Scientist: What surface does the binder cover on this target, a bacterial PD(D/E)XK endonuclease domain-containing protein?

The target sequence is: MLAEYLVAQALGVAGDSPREEWAACDLTAIDGTRVEVKSAAYIQSWHQDRPSRITFRVPKTRAWDKETNRQSEDARRQADVYVFALLAPIDQTILDPLDVSQWEFFVVPTMSLDNRRRSQHSITLPSLRELAGGSVGFSNLRGAVEEAGKIQRELAAKAMQPDSPSPSRQSPSRQPAESSI

The starting minibinder is: MRRRDYTEAEARRIVKAEFDRLRRKREAAGRSGSPPYLFTEENIDSFVRFLVRRIYSLEEVRSSLRF

Predicted starting complex, target first:
């Protein structure tokens, strides 16, 4: 819950209306970007001898349709952007979850997770660093979420366009005009 | 719709106890003069309100604060 609150504070939405029980994501940014927050820590308990291995769960889910009172038939990731929050210290003597400088944030558009061939239910920290291109700190988190939301909207718009030329259908030299935007 | 099994006052007591423990730990380590700290006494109420809007069981509140 701390990680979700930190992200909500960074986005300026911590005082917003309660999340509905059947809501598909954790937060909605001011620009309407739907955000899912995942958290992990190297040190999770007082008696821990070694840092935990970092793996985040990123399952697809079936949305609840209130009007039909049924779950969707297809599982998907409901958010536009994922924020992964890591409490980074490996030294219990300095560990302070209330210090925002001790957190690293990884921000990815949801399509980046959807495009992975393997590990659709989880992602390891090394894979996440590669996928996100690095971490950001608390003060840069809002800008990173806004940029990832923009990328996700552009990718979703491309996925809605008529088929691009394929090896089996049309000349490979043709390109969609929408790529100029 | 789920009902909470706890009050805001109960949640605040748990949050404050944990934050006071972490502050004492920081002071004991000689770090009490650190840069801006998001979870001040003034921010406890903000976090408690955020928490009670999203968590329906007191047991979940306790476990979300374990470090």
């Amino acid at each position: 819950m701390l990680a979700e609150y930190l992200v909500a504070q960074a986005l300026g939405v911590a005082g917003d209306s309660p999340r509905e029980e059947w809501a598909a994501c954790d937060l909605t940014a001011i620009d309407g970007t739907r955000v899912e927050v995942k958290s992990a820590a190297y040190i999770q308990s007082w008696h821990q001898d070694r840092p935990s291995r970092i793996t985040f769960r990123v399952p697809k889910t079936r949305a609840w349709d209130k009007e039909t009172n049924r779950q969707s038939e297809d599982a998907r990731r409901q958010a536009d952007v994922y924020v992964f929050a890591l409490l980074a210290p490996i030294d219990q003597t300095i560990l302070d979850p209330l210090d925002v400088s001790q957190w690293e944030f990884f921000v990815v558009p949801t399509m980046s997770l959807d495009n992975r061939r393997r590990s659709q239910h989880s992602i390891t920290l090394p894979s996440l660093r590669e996928l996100a291109g690095g971490s950001v700190g608390f003060s840069n988190l809002r800008g990173a979420v806004e940029e990832a939301g923009k990328i996700q909207r552009e990718l979703a718009a491309k996925a809605m366009q008529p088929d691009s030329p394929s090896p089996s259908r049309q000349s490979p030299s043709r390109q969609p005009a929408e790529s100029s935007i | 719709m789920r009902r909470r099994d706890y009050t805001e006052a109960e949640a605040r007591r748990i949050v404050k106890a944990e934050f006071d423990r972490l502050r004492r730990k920081r002071e004991a380590a000689g770090r009490s003069g650190s840069p801006p700290y998001l979870f001040t006494e003034e921010n406890i109420d903000s976090f408690v309100r955020f928490l009670v809007r999203r968590i329906y069981s007191l047991e979940e509140v306790r476990s979300s604060l374990r470090f």

Colleague: Mainly the target's N-terminal helix and a loop that mixes hydrophobic side chains with aspartates. The complexes are models, and every binding outcome is a prediction drawn from them, not a measurement.

At the start, F47 and F50 in the binder's second helix lie against the target around M1 and Y5. Binder F19 and L22, in the first helix, meet L98 in the target loop, while binder R31 forms a salt bridge with target D99. Each design is compared with the reference, the best sequence up to that point.

Scientist: What happens with N43Y, in the binder's second helix?

Colleague: Predicted binding is reduced. The asparagine only grazes target Y5, whereas the tyrosine rests against it, and binder F67 picks up target A41. These added contacts don't explain the loss. The start remains the reference.

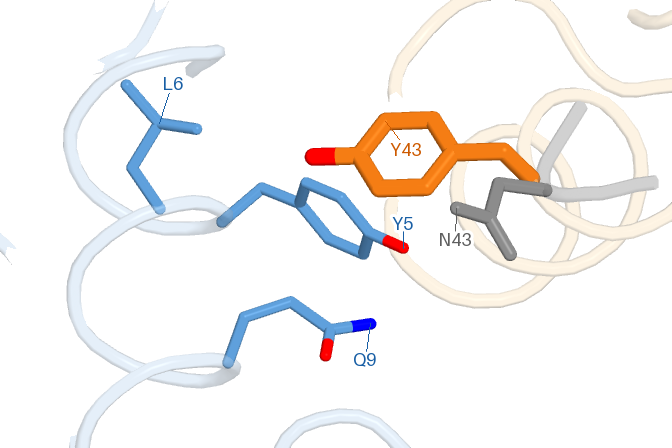
Binder swap N43Y beside target Y5, L6 and Q9, with the old side chain gray, the new one orange and target residues blue. Here and below, any dashes link polar atoms that lie close in one sampled model; only those that persist from model to model count as bonds in the text.

Scientist: And F39L, in the loop before that helix?

Colleague: Predicted binding is essentially unchanged, so the reference stays. Phenylalanine touches target L2, Y5, L6 and L98, and the smaller leucine keeps only L98. Meanwhile, binder L38 gains a backbone-to-backbone hydrogen bond with target L98, which may offset the lost packing.

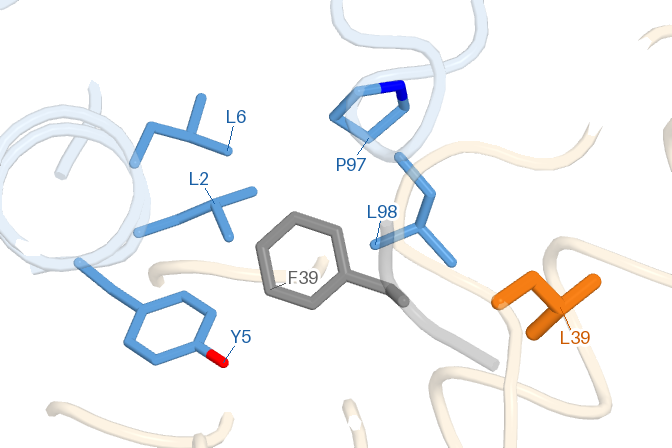
Binder swap F39L with target L2, Y5, L6, P97 and L98.

Scientist: What about P36G+F39N, both in that loop?

Colleague: This design comes out ahead in the prediction and becomes the reference. Proline makes no lasting target contact, but glycine hydrogen-bonds to target V100, backbone to backbone. Unlike proline, it has an amide hydrogen to donate and bends freely. Asparagine 39 keeps only the contact with target L98, and binder L38 again bonds to that residue's backbone.

Binder N43 also gains a hydrogen bond to target Y5, while binder R54 loses its salt bridge to target E4. Pairing of the two backbones plausibly drives the gain, though neither swap is tested alone.

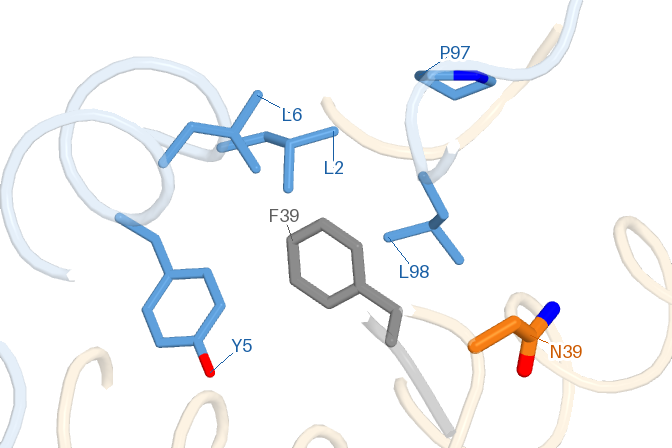
Binder swap F39N with target L2, Y5, L6, P97 and L98.

Scientist: How does N39F+V61I fare, restoring the loop's phenylalanine and altering the third helix?

Colleague: Predicted affinity falls, and the pair is dropped. The ring regains target L2, Y5 and L6, while isoleucine 61 only brushes target M1, which valine sits against. Among other shifts, binder R54 recovers its salt bridge, but binder R26 loses one with target D99, and binder N43 loses its bond to target Y5. More hydrophobic contact at 39 is no guarantee of a better design, although either swap could be responsible.

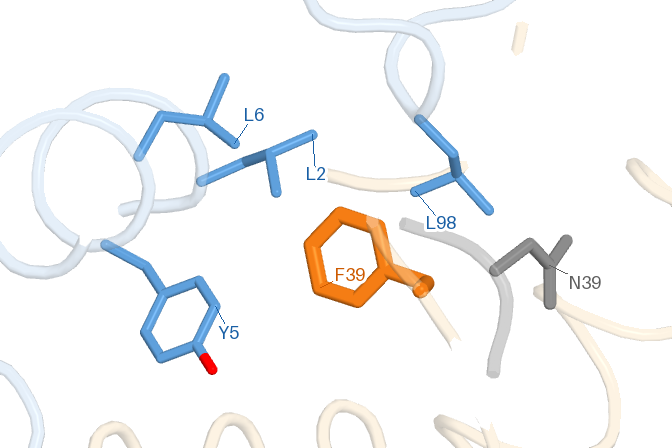
Binder swap N39F with target L2, Y5, L6 and L98.

Scientist: And Y37W+V61I, with a different loop swap?

Colleague: It is expected to be a stronger binder, and both swaps enter the reference. Tyrosine 37 skims target D96 and L98, whereas tryptophan hydrogen-bonds to D96 and lies against D99. Its broad ring and NH donor seem suited to this acidic patch. Isoleucine 61 again has little contact with target M1, but the two contributions can't be separated here.

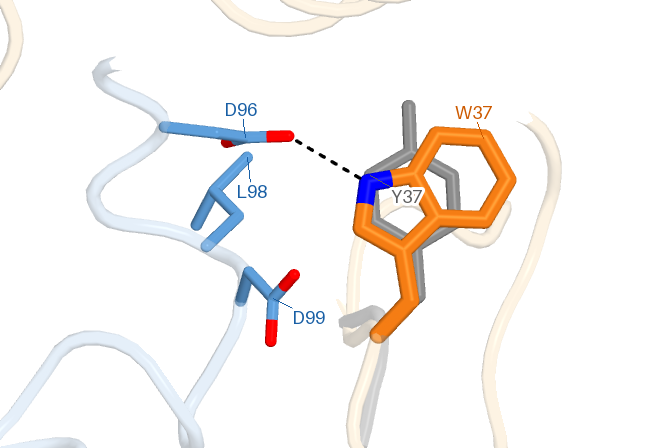
Binder swap Y37W with target D96, L98 and D99.

Scientist: What does L51A do in the second helix?

Colleague: Predicted binding is improved, making this the reference. Both leucine and alanine touch target M1. With alanine, binder F47 and I61 also settle against that methionine, while binder E60 leaves it and binder K25 loses contact with target T93. This swap stands alone, so it earns the credit. A smaller side chain may let its neighbors fit around M1 better.

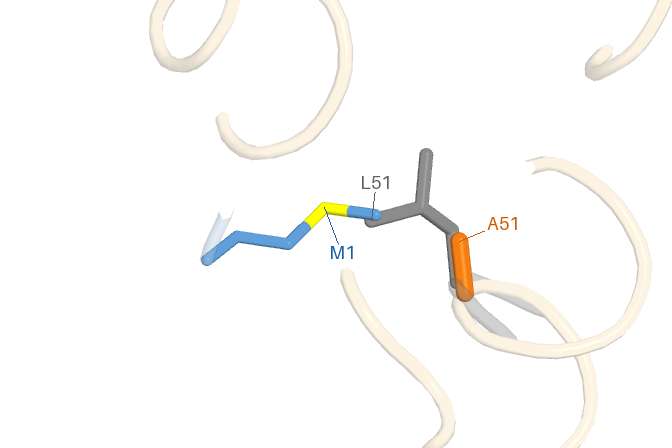
Binder swap L51A beside target M1.

Scientist: What about L38F+F67W, in the loop and at the C-terminus?

Colleague: The prediction puts it about level, and neither swap is kept. Phenylalanine 38 retains the backbone bond and the contact with target V100, adding packing against Y5, L6, Q9, L98 and F138. Tryptophan 67 retains target L87, L95 and P97 and also reaches A41, I43 and Q44. The larger rings touch more of the target without an evident benefit.

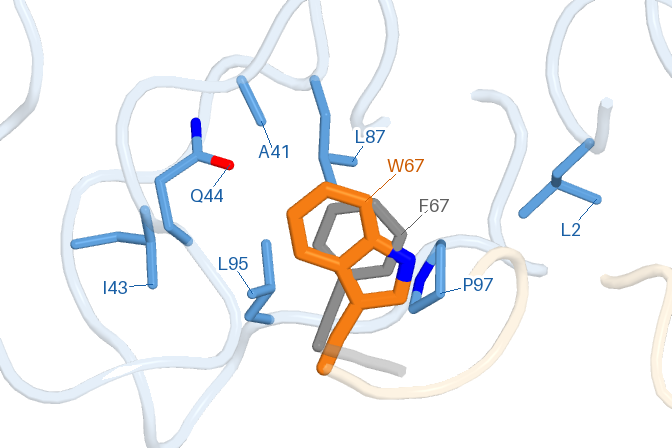
Binder swap F67W with target L2, A41, I43, Q44, L87, L95 and P97.

Scientist: And E60W+S64F, in the third helix?

Colleague: That design is expected to be a weaker binder, so the reference holds. Glutamate 60 hardly reaches target M1, and tryptophan finds no stable partner. Phenylalanine 64 touches M1, as serine does. Binder F50 and I55 gain contact with M1 as A51 loses it, and binder R31 loses its hydrogen bond to the backbone of target I94. The added bulk may disturb the fit around the methionine.

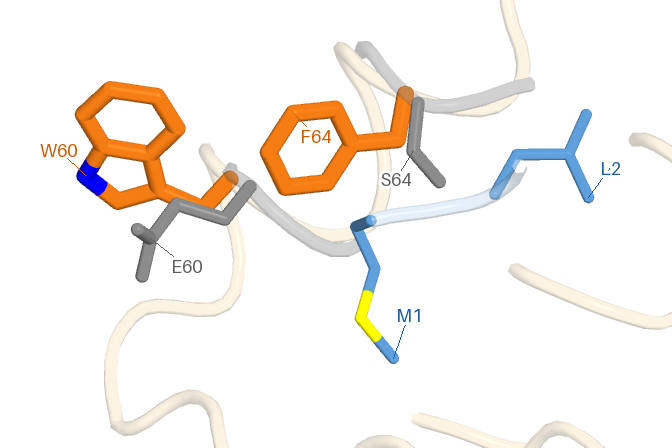
Binder swaps E60W+S64F with target M1 and L2.

Scientist: What comes of R3E+W37Y, changing the N-terminal stretch and returning tyrosine to the loop?

Colleague: Predicted affinity holds about steady, and the reference is retained. Neither residue at position 3 engages the target consistently. Tyrosine 37 stays against target D99 but lacks the hydrogen bond to D96. That bond therefore looks dispensable, which cautions against crediting tryptophan alone for the earlier gain.

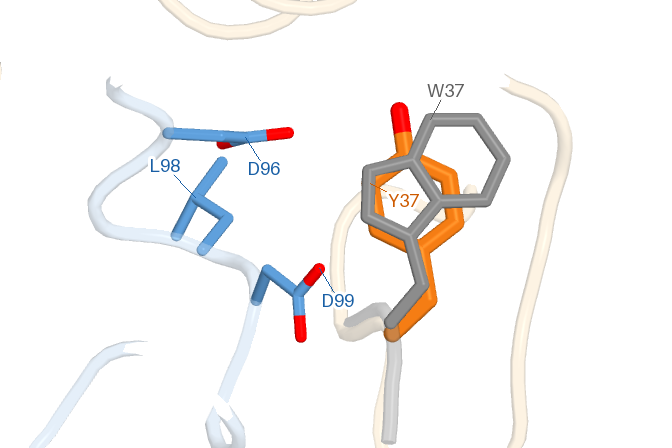
Binder swap W37Y with target D96, L98 and D99.

Scientist: How about S34D+S46Q, in the loop and second helix?

Colleague: There is no clear change in predicted binding, and neither is carried forward. Serine 34 lightly touches target D99, and aspartate puts a like charge near it. Serine 46 hydrogen-bonds to target Y5 and Q9, while glutamine bonds only to Q9 but still leans on Y5. Both changes look unfavorable, yet the pair is tolerated.

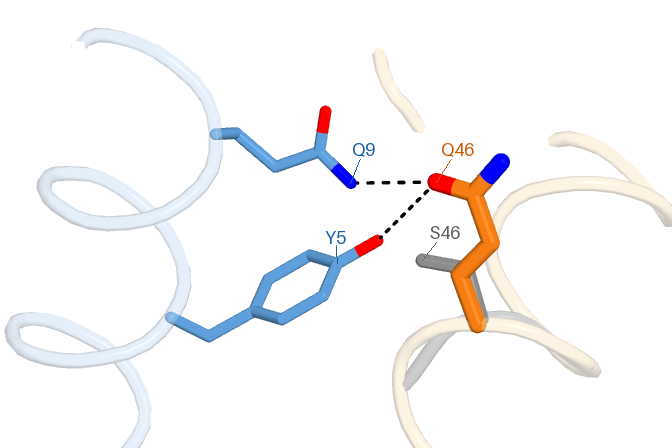
Binder swap S46Q with target Y5 and Q9.

Scientist: And K25I+Y56R, in the first helix and the loop after the second?

Colleague: It comes out behind in the prediction and is set aside. Lysine 25 donates hydrogen bonds to the backbone of target Q92 and L95. Isoleucine's side chain can't, and meets target W46 instead. Tyrosine 56 covers target M1 and hydrogen-bonds to E4, whereas arginine makes no persistent contact, despite a charge complementary to E4. Either loss could account for the result.

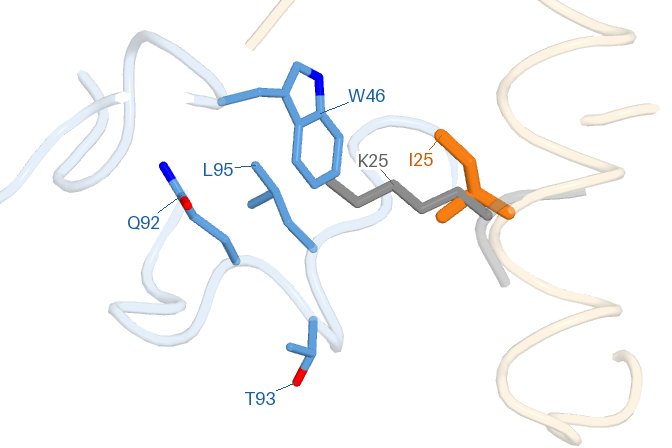
Binder swap K25I with target W46, Q92, T93 and L95.

Scientist: What happens with the loop pair S34R+N39L?

Colleague: Predicted binding is reduced, leaving the reference in place. Arginine 34 forms no steady salt bridge with target D99, which serine grazes. Leucine 39 loses asparagine's contact with target L98, and the backbone of binder R2 loses a hydrogen bond to target E21. Leucine is tolerated at 39 in the starting design, so the cause could be the arginine, or a preference for asparagine in this version of the loop.

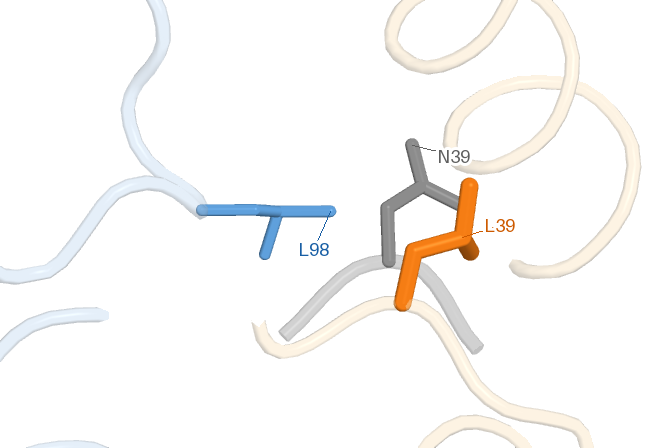
Binder swap N39L beside target L98.

Scientist: And R2K+Y56F, near the N-terminus and after the second helix?

Colleague: The design roughly ties in the prediction, so the reference stays. Lysine 2 still touches target E21, without arginine's backbone hydrogen bond. Phenylalanine 56 covers target M1 but lacks the hydroxyl that bonds to E4. Elsewhere, binder R54 meets target P18, and the backbone of binder F67 bonds to target Q92. Taken with Y56R, this suggests the ring matters more than the hydroxyl, though both come from paired swaps.

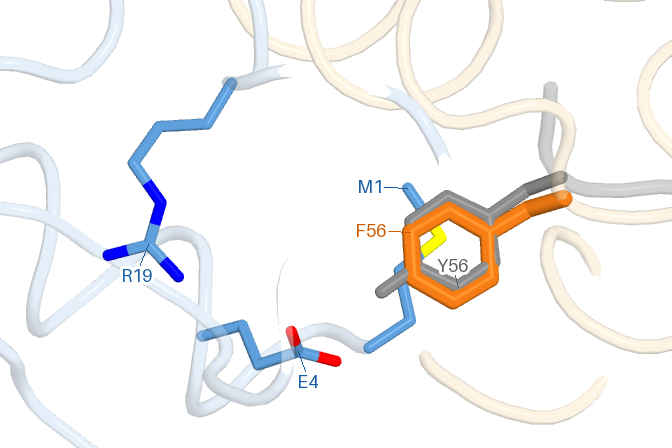
Binder swap Y56F with target M1, E4 and R19.

Scientist: What does S46E do on its own, in the second helix?

Colleague: Predicted binding is about unchanged, and serine stays. Glutamate preserves the hydrogen bonds to target Y5 and Q9 and also reaches A14. Binder L38 and N43 gain contacts with target Q9, while binder R2 lets go of target E21. Position 46 appears to accept several polar side chains.

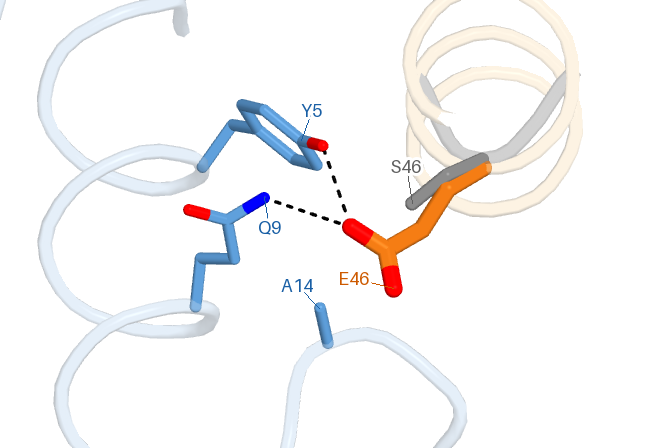
Binder swap S46E with target Y5, Q9 and A14.

Scientist: How does N39D+F67Q fare, in the loop and at the C-terminus?

Colleague: Predicted affinity falls, and neither swap is kept. Aspartate 39 has a fainter contact with target L98 than asparagine does. Glutamine 67 merely skims the hydrophobic patch of target L87, L95 and P97 that phenylalanine rests on. Binder R26 loses its salt bridge to target D99, and binder W37 its bond to target D96. Extra negative charge near an acidic loop and a polar group on a greasy patch are both plausible costs.

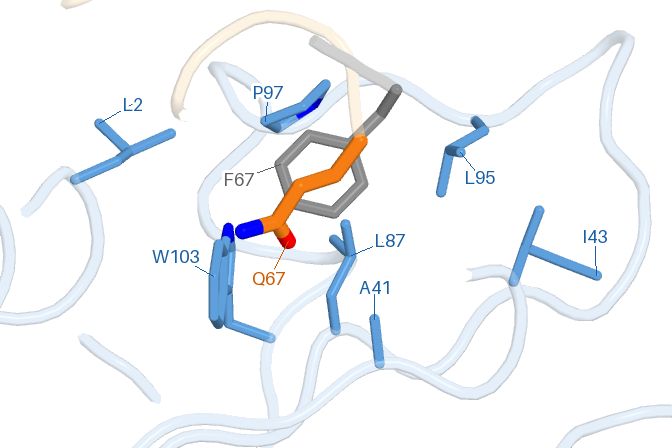
Binder swap F67Q with target L2, A41, I43, L87, L95, P97 and W103.

Scientist: Which design is best overall?

Colleague: The one carrying P36G+Y37W+F39N+L51A+V61I. It comes out far ahead of the start in the prediction, and its interface is modeled with confidence.

Its sequence is: MRRRDYTEAEARRIVKAEFDRLRRKREAAGRSGSPGWLNTEENIDSFVRFAVRRIYSLEEIRSSLRF

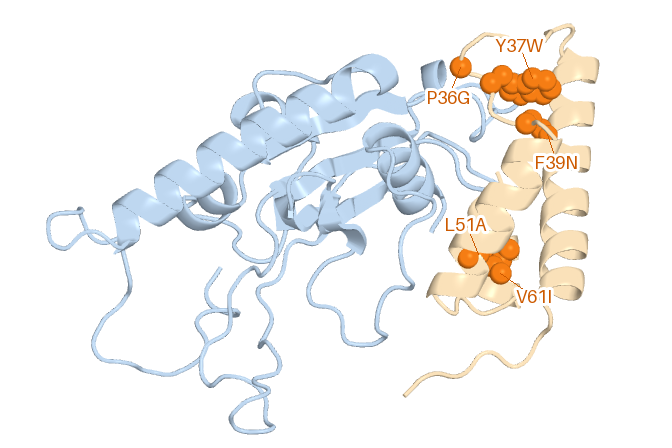
The whole final complex, with the target pale blue, the binder pale orange and side chains that differ from the start as orange spheres.

Scientist: So what does this target want from a binder?

Colleague: The predictions favor a loop that pairs with the target's backbone, binder G36 with target V100 and binder L38 with target L98, along with an aromatic residue at 37 and asparagine at 39. Hydrophobic binder F19, L22 and F67 cover the patch around target P97 and L98. Binder K25 donates hydrogen bonds to the target backbone, and binder R26 and R31 supply positive charge for the loop's aspartates.

On the target's N-terminal helix, the favored design places aromatic F47 and F50, with a polar residue at 46 for target Y5 and Q9. It surrounds target M1 with a small residue at 51, a ring at 56 and an aliphatic side chain at 61.

The predictions argue against tyrosine at 43. Less certainly, because the swaps come in pairs, they also disfavor bulky rings at 60 and 64, losing the donor at 25 or the ring at 56, and combining an acid at 39 with a polar residue at 67.